# Mutational analysis of a minibinder against TrmB

The target is the sugar-specific transcriptional regulator TrmB from Halobacteria.

Target sequence: MSNDTAADSSSHGDREARRRWKDDRTTFQRVYDVMTGVTEPASASEVADRAACSPDGARNALTQLAELGIVDRRGSRPAEYRRNESYFEWKRVETLADDHTAAALRERLDDLLAEDADLQESFGVPDPDAVSVAPVEGGDHAAVHDRLESLSRWRTVRHDIELLQRAVSRAQARGRDETDLGASA

Starting binder sequence: GKEEIKKFIKELEILLEKAFSGLYSFEYISQSFLSILSRAEFFLSEQEDFKEDAQEIKGIYVKFAEYPAGNLVIYLSEDVIEHLKEKL

A model of the two together, with the target as the first chain:
């Protein structure tokens, strides 16, 4: 079995998903979608490539997003754009509170807190920032890789806990009647 | 044997349900998916019937970082997909 066969199967599904996304979303929406996923500052040209639009189209959309405070613009040769993390964290909290009951959010939060407790025990420290992952000469590279993956998981769990705590409070403030939300589901 | 394959299929079903729920972050789902694929690749590479599928699973997973947030796209080889469908 060759990589070409696997790449062909993956490429077909990828092209179909990308085609549907392009057909269903405007240029502005696609630039917004791209910016939700970036981790590093990006130029309009880089955003255009990912959003499947012209550089001018991306620049126009990014300018509008910057005016709305959804992205931050830095520099001018070239300008770079980054997520406004405060906006996207707020948006995630609002979406969770809109889409779920406080009871469902609490159940998810409890699961994350249990996972966090397990990770604290596994690493022997209370906080991911306290973990020491020093290279061991002649050491087990697979074990180091697994430990770094677990640490990345722990940081994700900690961030999700913070957002879910805010989402529970927000859901309670909106509709203190969990029965009404459950009935609509 | 077949019990391990059923476990992997069940884990994928649960992960998809979690992804559709909207309660789980993209990062959480992505990490879980990669963990499942890594264990499935190792298990399939030890089984004579599935060695090629294990290599394809390992080779397919990489494209998620380029898609917009909120979309989860899982790529599996056609042979693995057919096998999973037959088990369900």
């Amino acid at each position: 079995m060759s990589n070409d066969t696997a790449a062909d199967s993956s490429s077909h599904g990828d092209r179909e998903a990308r085609r549907r996304w392009k057909d269903d979303r405007t240029t502005f929406q696609r630039v917004y979608d791209v910016m939700t996923g970036v981790t590093e500052p990006a130029s309009a040209s880089e955003v255009a490539d990912r959003a499947a639009c012209s550089p001018d189209g991306a620049r126009n959309a990014l300018t509008q997003l910057a005016e709305l405070g959804i992205v931050d613009r830095r520099g001018s040769r070239p300008a770079e754009y980054r997520r406004n993390e405060s906006y996207f964290e707020w948006k995630r909290v609002e979406t969770l509170a809109d889409d779920h009951t406080a009871a469902a959010l609490r159940e998810r939060l409890d699961d994350l807190l249990a996972e966090d407790a397990d990770l604290q025990e596994s690493f022997g420290v209370p906080d991911p920032d306290a973990v020491s992952v020093a290279p061991v000469e002649g050491g087990d590279h697979a074990a180091v890789h697994d430990r770094l993956e677990s640490l990345s998981r722990w940081r994700t769990v900690r961030h999700d806990i913070e957002l879910l705590q805010r989402a529970v409070s927000r859901a309670q403030a909106r509709g203190r009647d969990e029965t009404d939300l459950g009935a609509s589901a | 044997g077949k019990e391990e394959i059923k476990k992997f299929i069940k884990e994928l079903e649960i992960l998809l349900e979690k992804a559709f729920s909207g309660l789980y972050s993209f990062e959480y789902i992505s990490q879980s998916f990669l963990s499942i694929l890594s264990r499935a690749e190792f298990f399939l590479s030890e089984q004579e019937d599935f060695k090629e599928d294990a290599q394809e699973i390992k080779g397919i997973y990489v494209k998620f970082a380029e898609y917009p947030a909120g979309n989860l796209v899982i790529y599996l080889s056609e042979d693995v997909i057919e096998h999973l469908k037959e088990k369900l």

Every structure, gain, loss and neutral effect described here is a computational estimate rather than a measurement.

## 1. Lys7→Glu/Leu23→Ile/Tyr24→Phe

In a binder loop, Leu23 rests against target His100 and Arg108, and Tyr24 against Arg108; Lys7, in helix 1, makes no lasting contact. By the model's reckoning, the mutant binds far more weakly than the starting design. It has no reliable placement, and no single mutation can be blamed.

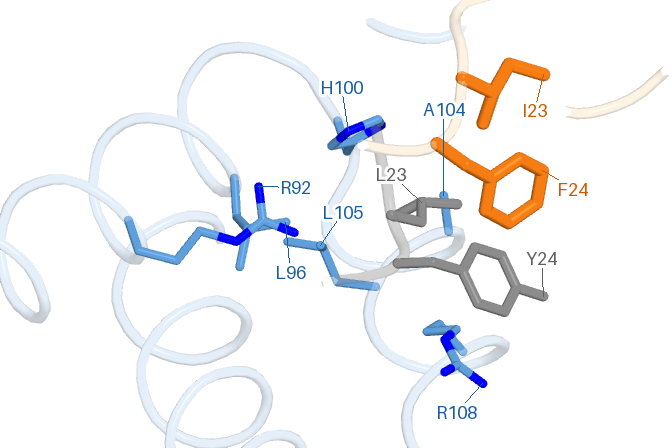
Leu23→Ile/Tyr24→Phe on the earlier pose, with old side chains gray, new ones orange and target residues, including His100 and Arg108, blue. Throughout, dashed lines are the polar contacts of just the one model drawn; the discussion ignores those that don't recur across predictions.

## 2. Gly22→Asn/Tyr24→Arg/Tyr28→Met

The binder's Gly22 backbone hydrogen-bonds to target Arg92, and Tyr24 meets target Arg108. Tyr28, in helix 2, lies among target Leu112, Glu115, Arg153 and Val157. Predicted binding strength is far lower than for the starting design. No dependable complex emerges; repulsion from Arg108 and the loss of aromatic packing may both contribute.

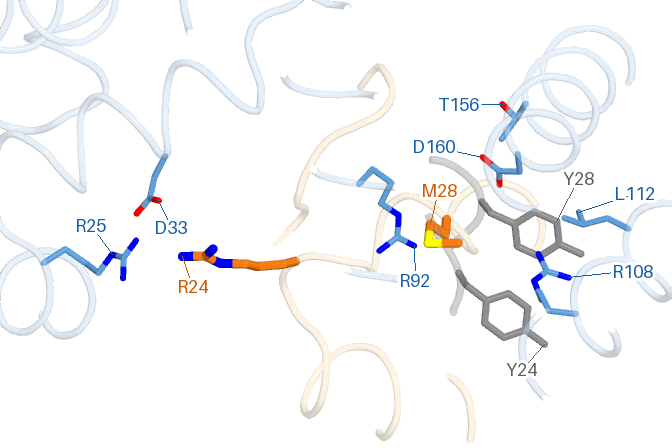
Tyr24→Arg/Tyr28→Met on the earlier pose, near target Arg92, Arg108 and Leu112.

## 3. Tyr24→Phe

This mutation removes only the hydroxyl from the binder ring lying against target Arg108. The computed effect on target engagement is a large reduction, with no credible pose. The contacts do not explain this, since the hydroxyl has no identified partner on the target.

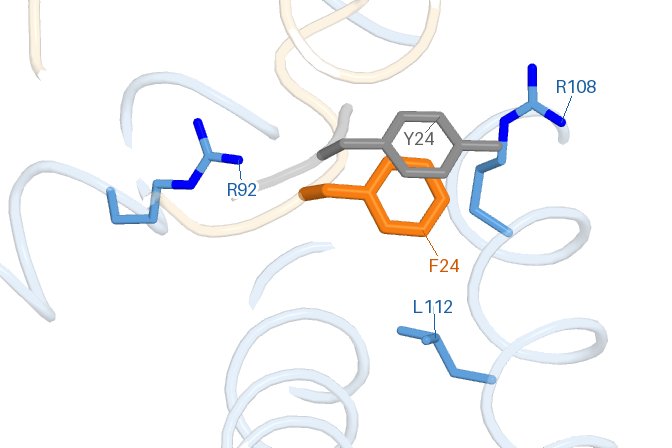
Tyr24→Phe beside target Arg92, Arg108 and Leu112.

## 4. Glu27→Ser

Glu27, in binder helix 2, only grazes target Thr156. The model rates the serine mutant a far weaker binder than the starting design and cannot place it reliably. So faint a contact hardly accounts for the loss, which may mean that the starting interface is easily unsettled.

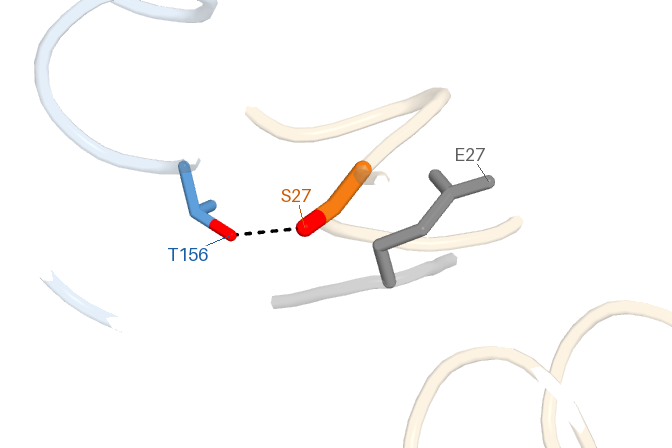
Glu27→Ser beside target Thr156.

## 5. Asp79→Thr

Asp79, in binder helix 4, has no persistent target contact. Predicted binding is far stronger than for the starting design, and this mutant becomes the best design so far.

Thr79 merely brushes target Gly13, but the binder shifts. Its Tyr67 moves from target Asp14 to Arg50, and its Lys63 forms a salt bridge with Asp14. Removing a negative charge near the target's acidic Asp14 and Glu16 may permit this arrangement.

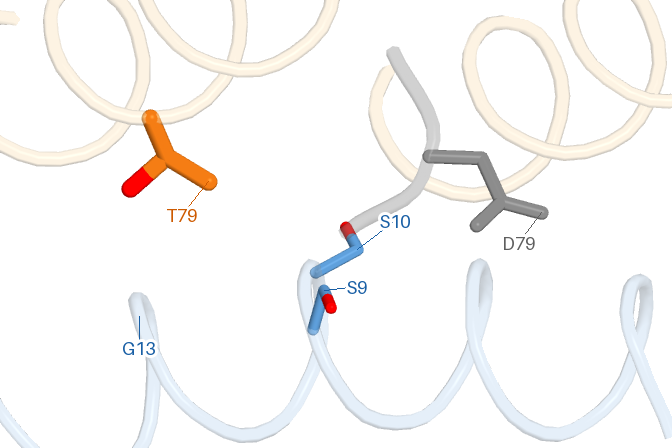
Asp79→Thr near target Ser9, Ser10 and Gly13, with the old binder laid onto the new pose.

## 6. Tyr67→His

Binder loop residue Tyr67 leans on target Arg50. Modelled engagement falls relative to the best design so far. The pose shifts, His67 only skims target Thr36 and Arg83, and binder Lys63 loses its salt bridge. The larger tyrosine ring may help hold the binder's orientation.

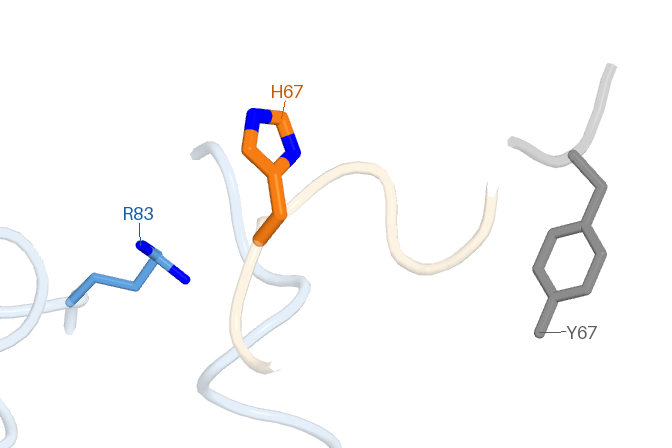
Tyr67→His near target Arg83, with the old binder laid onto the new pose.

## 7. Tyr24→Gln

Binder Tyr24 lies against target Arg108, and its backbone now hydrogen-bonds to target Arg92. By the model's estimate, the mutant binds far more weakly than the best design so far. Its position is uncertain, but glutamine presumably cannot replace an aromatic face against arginine.

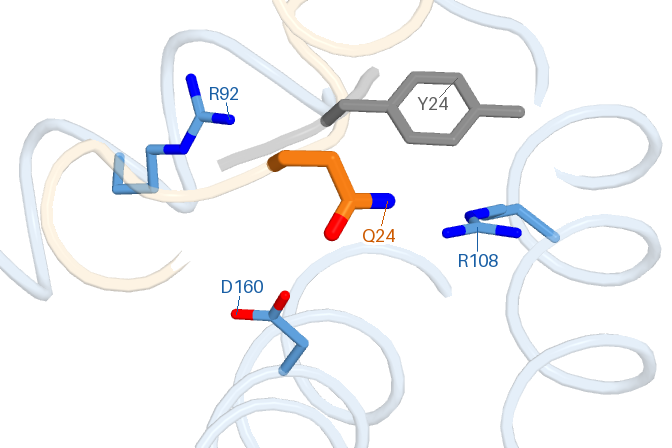
Tyr24→Gln with target Arg92, Arg108 and Asp160.

## 8. Leu23→His

Binder Leu23 nestles against target His100 and Arg108, hydrogen-bonding to the latter through its backbone. Computed binding strength is far below that of the best design so far, and no trustworthy pose results. A polar, flat imidazole probably fits this site less well than an aliphatic side chain.

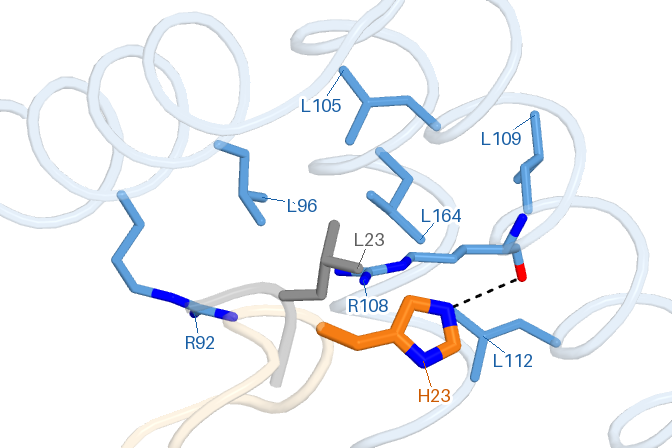
Leu23→His among target Leu96, Leu105, Arg108 and Leu109.

## 9. Ser21→Thr/Tyr28→Ile/Glu52→Asp

The backbone of Ser21, in binder helix 1, hydrogen-bonds to target His100. Tyr28 engages target Glu115, Arg153 and Val157, while Glu52, in helix 3, has no stable partner. The predicted effect is a large drop in engagement, without a settled pose. Losing the Tyr28 ring and hydroxyl is a plausible cause, though not an isolated one.

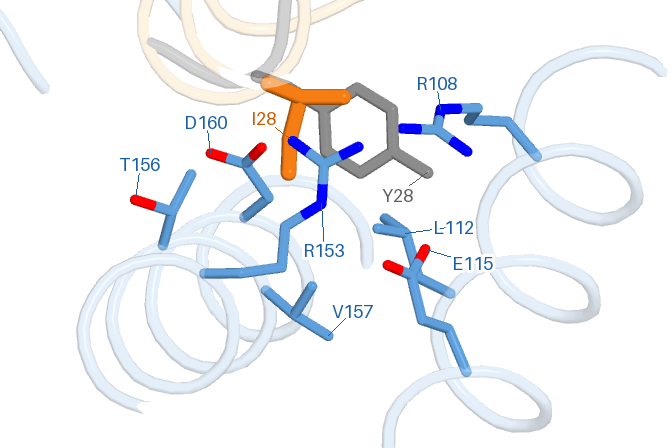
Tyr28→Ile on the earlier pose, near target Glu115, Arg153 and Val157.

## 10. Ser21→Leu

Here binder Ser21, whose backbone bonds to target His100, changes alone. The model judges the mutant a far weaker binder than the best design so far, and finds no convincing placement. Leucine retains the same backbone groups, so its bulk may instead disturb the adjoining loop.

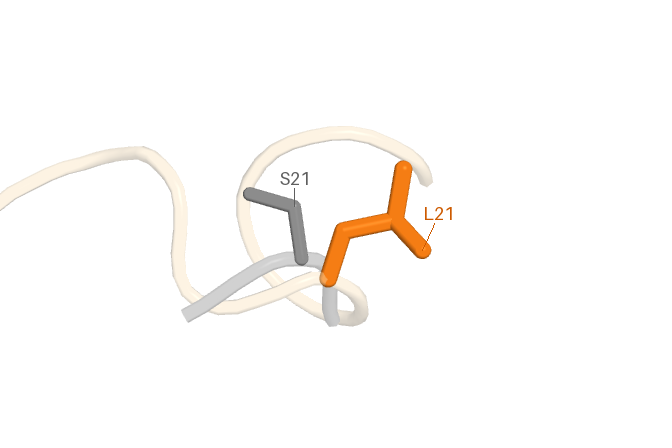
Ser21→Leu on the earlier pose, with no target residue close enough to draw.

## 11. Gly59→Glu/Lys63→Glu/Thr79→Trp

In binder helix 3, Gly59 lacks a steady partner and Lys63 pairs with target Asp14; Thr79 lightly touches target Gly13. Predicted binding strength is far higher than for the best design so far, and all three mutations are carried forward.

Glu59 meets target Ser11 and hydrogen-bonds to its backbone, Trp79 covers target Gly13 and Glu16, and Glu63 stays against Asp14 without the salt bridge. Elsewhere, binder Glu27 gains a salt bridge to target Arg83, Tyr61 a hydrogen bond to target Glu149, and Leu23 a backbone bond to target Arg92. The larger side chains may secure the target's N-terminal region, although the credit cannot be divided.

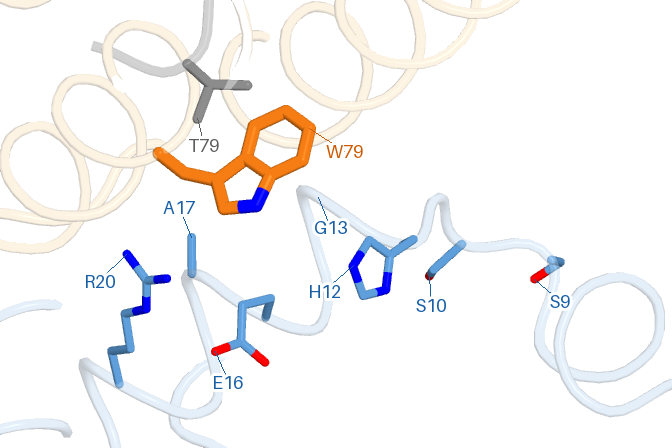
Thr79→Trp with target Gly13, Glu16, Ala17 and Arg20.

## 12. Ile60→Lys/Leu72→Glu/Tyr75→Ala

Ile60, in binder helix 3, contacts target Gly13 and Asp14. In helix 4, Leu72 meets target Arg18 and Trp21, while Tyr75 spans target Ala17, Arg20 and Trp21 and hydrogen-bonds to Asp24. Computed engagement is reduced relative to the best design so far. The binder shifts, Lys60 and Ala75 make no lasting contact, and Glu72 scarcely reaches target Asp14 and Arg18. Lost hydrophobic packing is the likely collective cause.

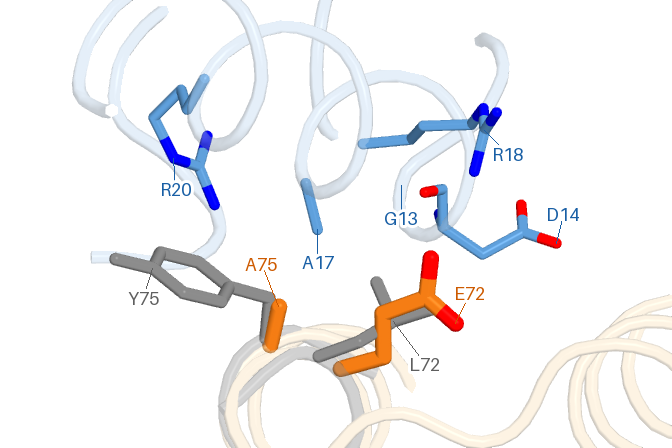
Leu72→Glu/Tyr75→Ala near target Ala17, Arg18 and Arg20, with the old binder laid onto the new pose.

## 13. Glu27→Leu/Glu63→Asp/Asn71→Tyr

Binder Glu27 pairs with target Arg83, Glu63 touches target Asp14, and loop residue Asn71 meets target Arg25 and hydrogen-bonds to Asp33. By the model's reckoning, the mutant binds about as well as the best design so far, which is retained.

The salt bridge and hydrogen bond disappear, and Asp63 sits near the like-charged Asp14. However, Tyr71 keeps the packing, binder Phe26 and Pro68 reach target Gly37, and binder Ala69 reaches target Trp21, perhaps offsetting the losses.

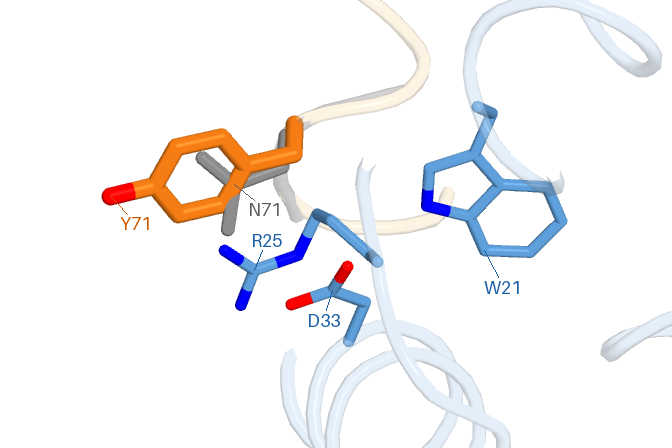
Asn71→Tyr with target Trp21, Arg25 and Asp33.

## 14. Tyr28→Glu/Gln55→Asp/Ile60→Phe

Binder Tyr28 sits against target Leu112 and Val157 and hydrogen-bonds to Glu115 and Arg153. In helix 3, Gln55 has no regular partner and Ile60 contacts target Gly13 and Asp14. Predicted binding strength is lower than for the best design so far.

Glu28 forms salt bridges with target Arg108 and Arg153, but approaches target Asp160 and gives up the hydrophobic contacts. Phe60 keeps its neighbours, Asp55 remains unengaged, and binder Ser32 and Tyr61 lose their hydrogen bonds. Charge pairing seems a poor substitute for the ring, although the other mutations may contribute.

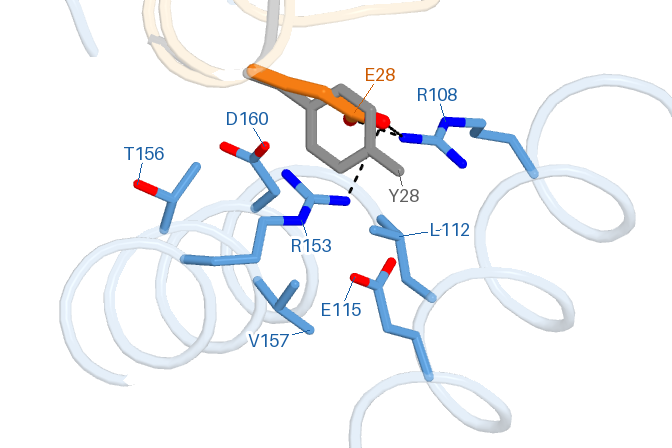
Tyr28→Glu among target Arg108, Glu115, Arg153 and Asp160.

## 15. Ser32→Trp

Ser32, in binder helix 2, hydrogen-bonds to target Arg153. Modelled engagement is comparable to that of the best design so far, and the mutation is not kept. Trp32 finds no steady partner, and binder Tyr28 and Gln31 lose some contacts with Arg153. New packing against target Gly37 and Asp33 may compensate.

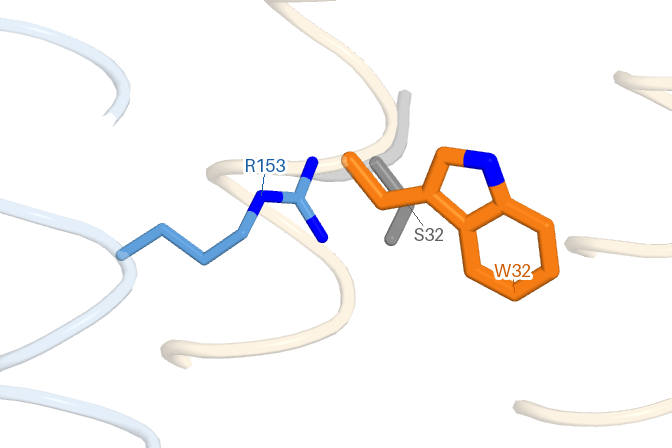
Ser32→Trp beside target Arg153.

## 16. Gly22→Pro

Binder Gly22 bonds through its backbone to target Arg92. The model finds the mutant about as good a binder as the best design so far, which stays. Pro22 preserves that bond and contacts target Thr95 and His100. Binder Ser21 and Tyr24 lose their backbone bonds, while packing appears at target Thr36 and Gly37, suggesting an even trade.

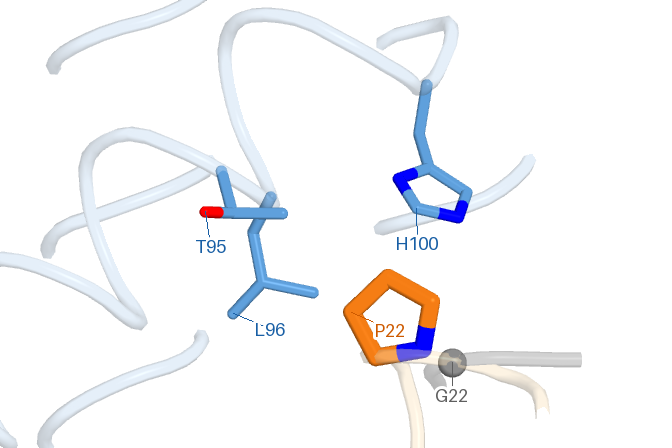
Gly22→Pro with target Thr95, Leu96 and His100.

## 17. Leu23→Ile/Tyr24→Phe/Gln31→Ser

Binder Leu23 and Tyr24 both engage target Arg92 and Arg108, and Leu23 also touches His100. Gln31, in helix 2, hydrogen-bonds to target Ser152, Arg153 and Thr156. Predicted binding strength is roughly level with the best design so far, and the mutations are not adopted.

Ile23 adds packing against target Ala104 and Leu105, Phe24 keeps the tyrosine's contacts, and Ser31 holds only Arg153. Backbone bonds to target His100 and Arg108 are lost. Tyr24→Phe alone is highly damaging in the starting design, so its tolerance here may reflect the broader interface or the accompanying mutations.

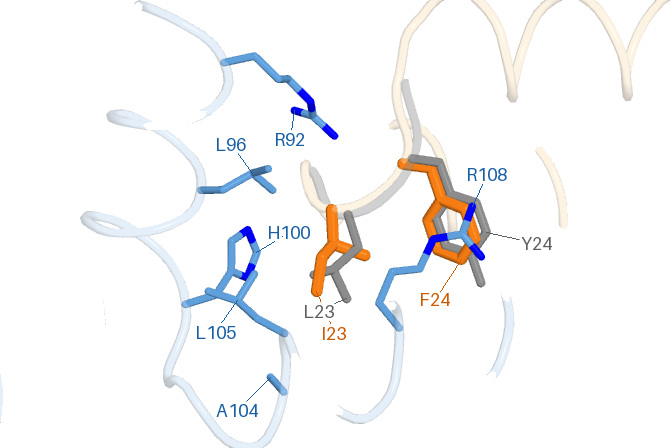
Leu23→Ile/Tyr24→Phe with target His100, Ala104, Leu105 and Arg108.

## What the predictions favor

The best design overall is mutant 11. It differs from the start by Gly59→Glu/Lys63→Glu/Asp79→Trp and is predicted to bind far more strongly, with a confidently modelled interface.

Final binder sequence: GKEEIKKFIKELEILLEKAFSGLYSFEYISQSFLSILSRAEFFLSEQEDFKEDAQEIKEIYVEFAEYPAGNLVIYLSEWVIEHLKEKL

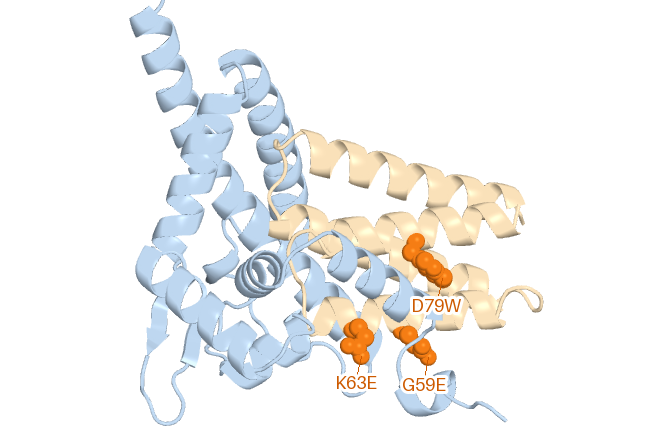
The final complex, with the target pale blue, the binder pale orange and side chains that differ from the start as orange spheres.

The predictions favor a binder with a small residue at 21, an aliphatic one at 23 and an aromatic one at 24, facing target Arg92, His100 and Arg108. They favor tyrosine at 28, which combines packing with hydrogen bonds to target Glu115 and Arg153. Toward the target's N-terminus, they favor hydrophobic packing from binder Ile60, Leu72 and Tyr75, together with the combination of Glu59, Glu63 and Trp79. The evidence for these residues and for Tyr28 comes from grouped mutations. Binder Tyr67, against target Arg50, is preferred to histidine.

The choices to avoid in the binder are aspartate at 79, bulk at 21, histidine at 23, loss of the ring at 24 or 28, and charges in place of the hydrophobic residues at 60 and 72. Once the interface is broad, binder positions 22, 27, 31, 32 and 71 accept the substitutions tried, without a predicted gain.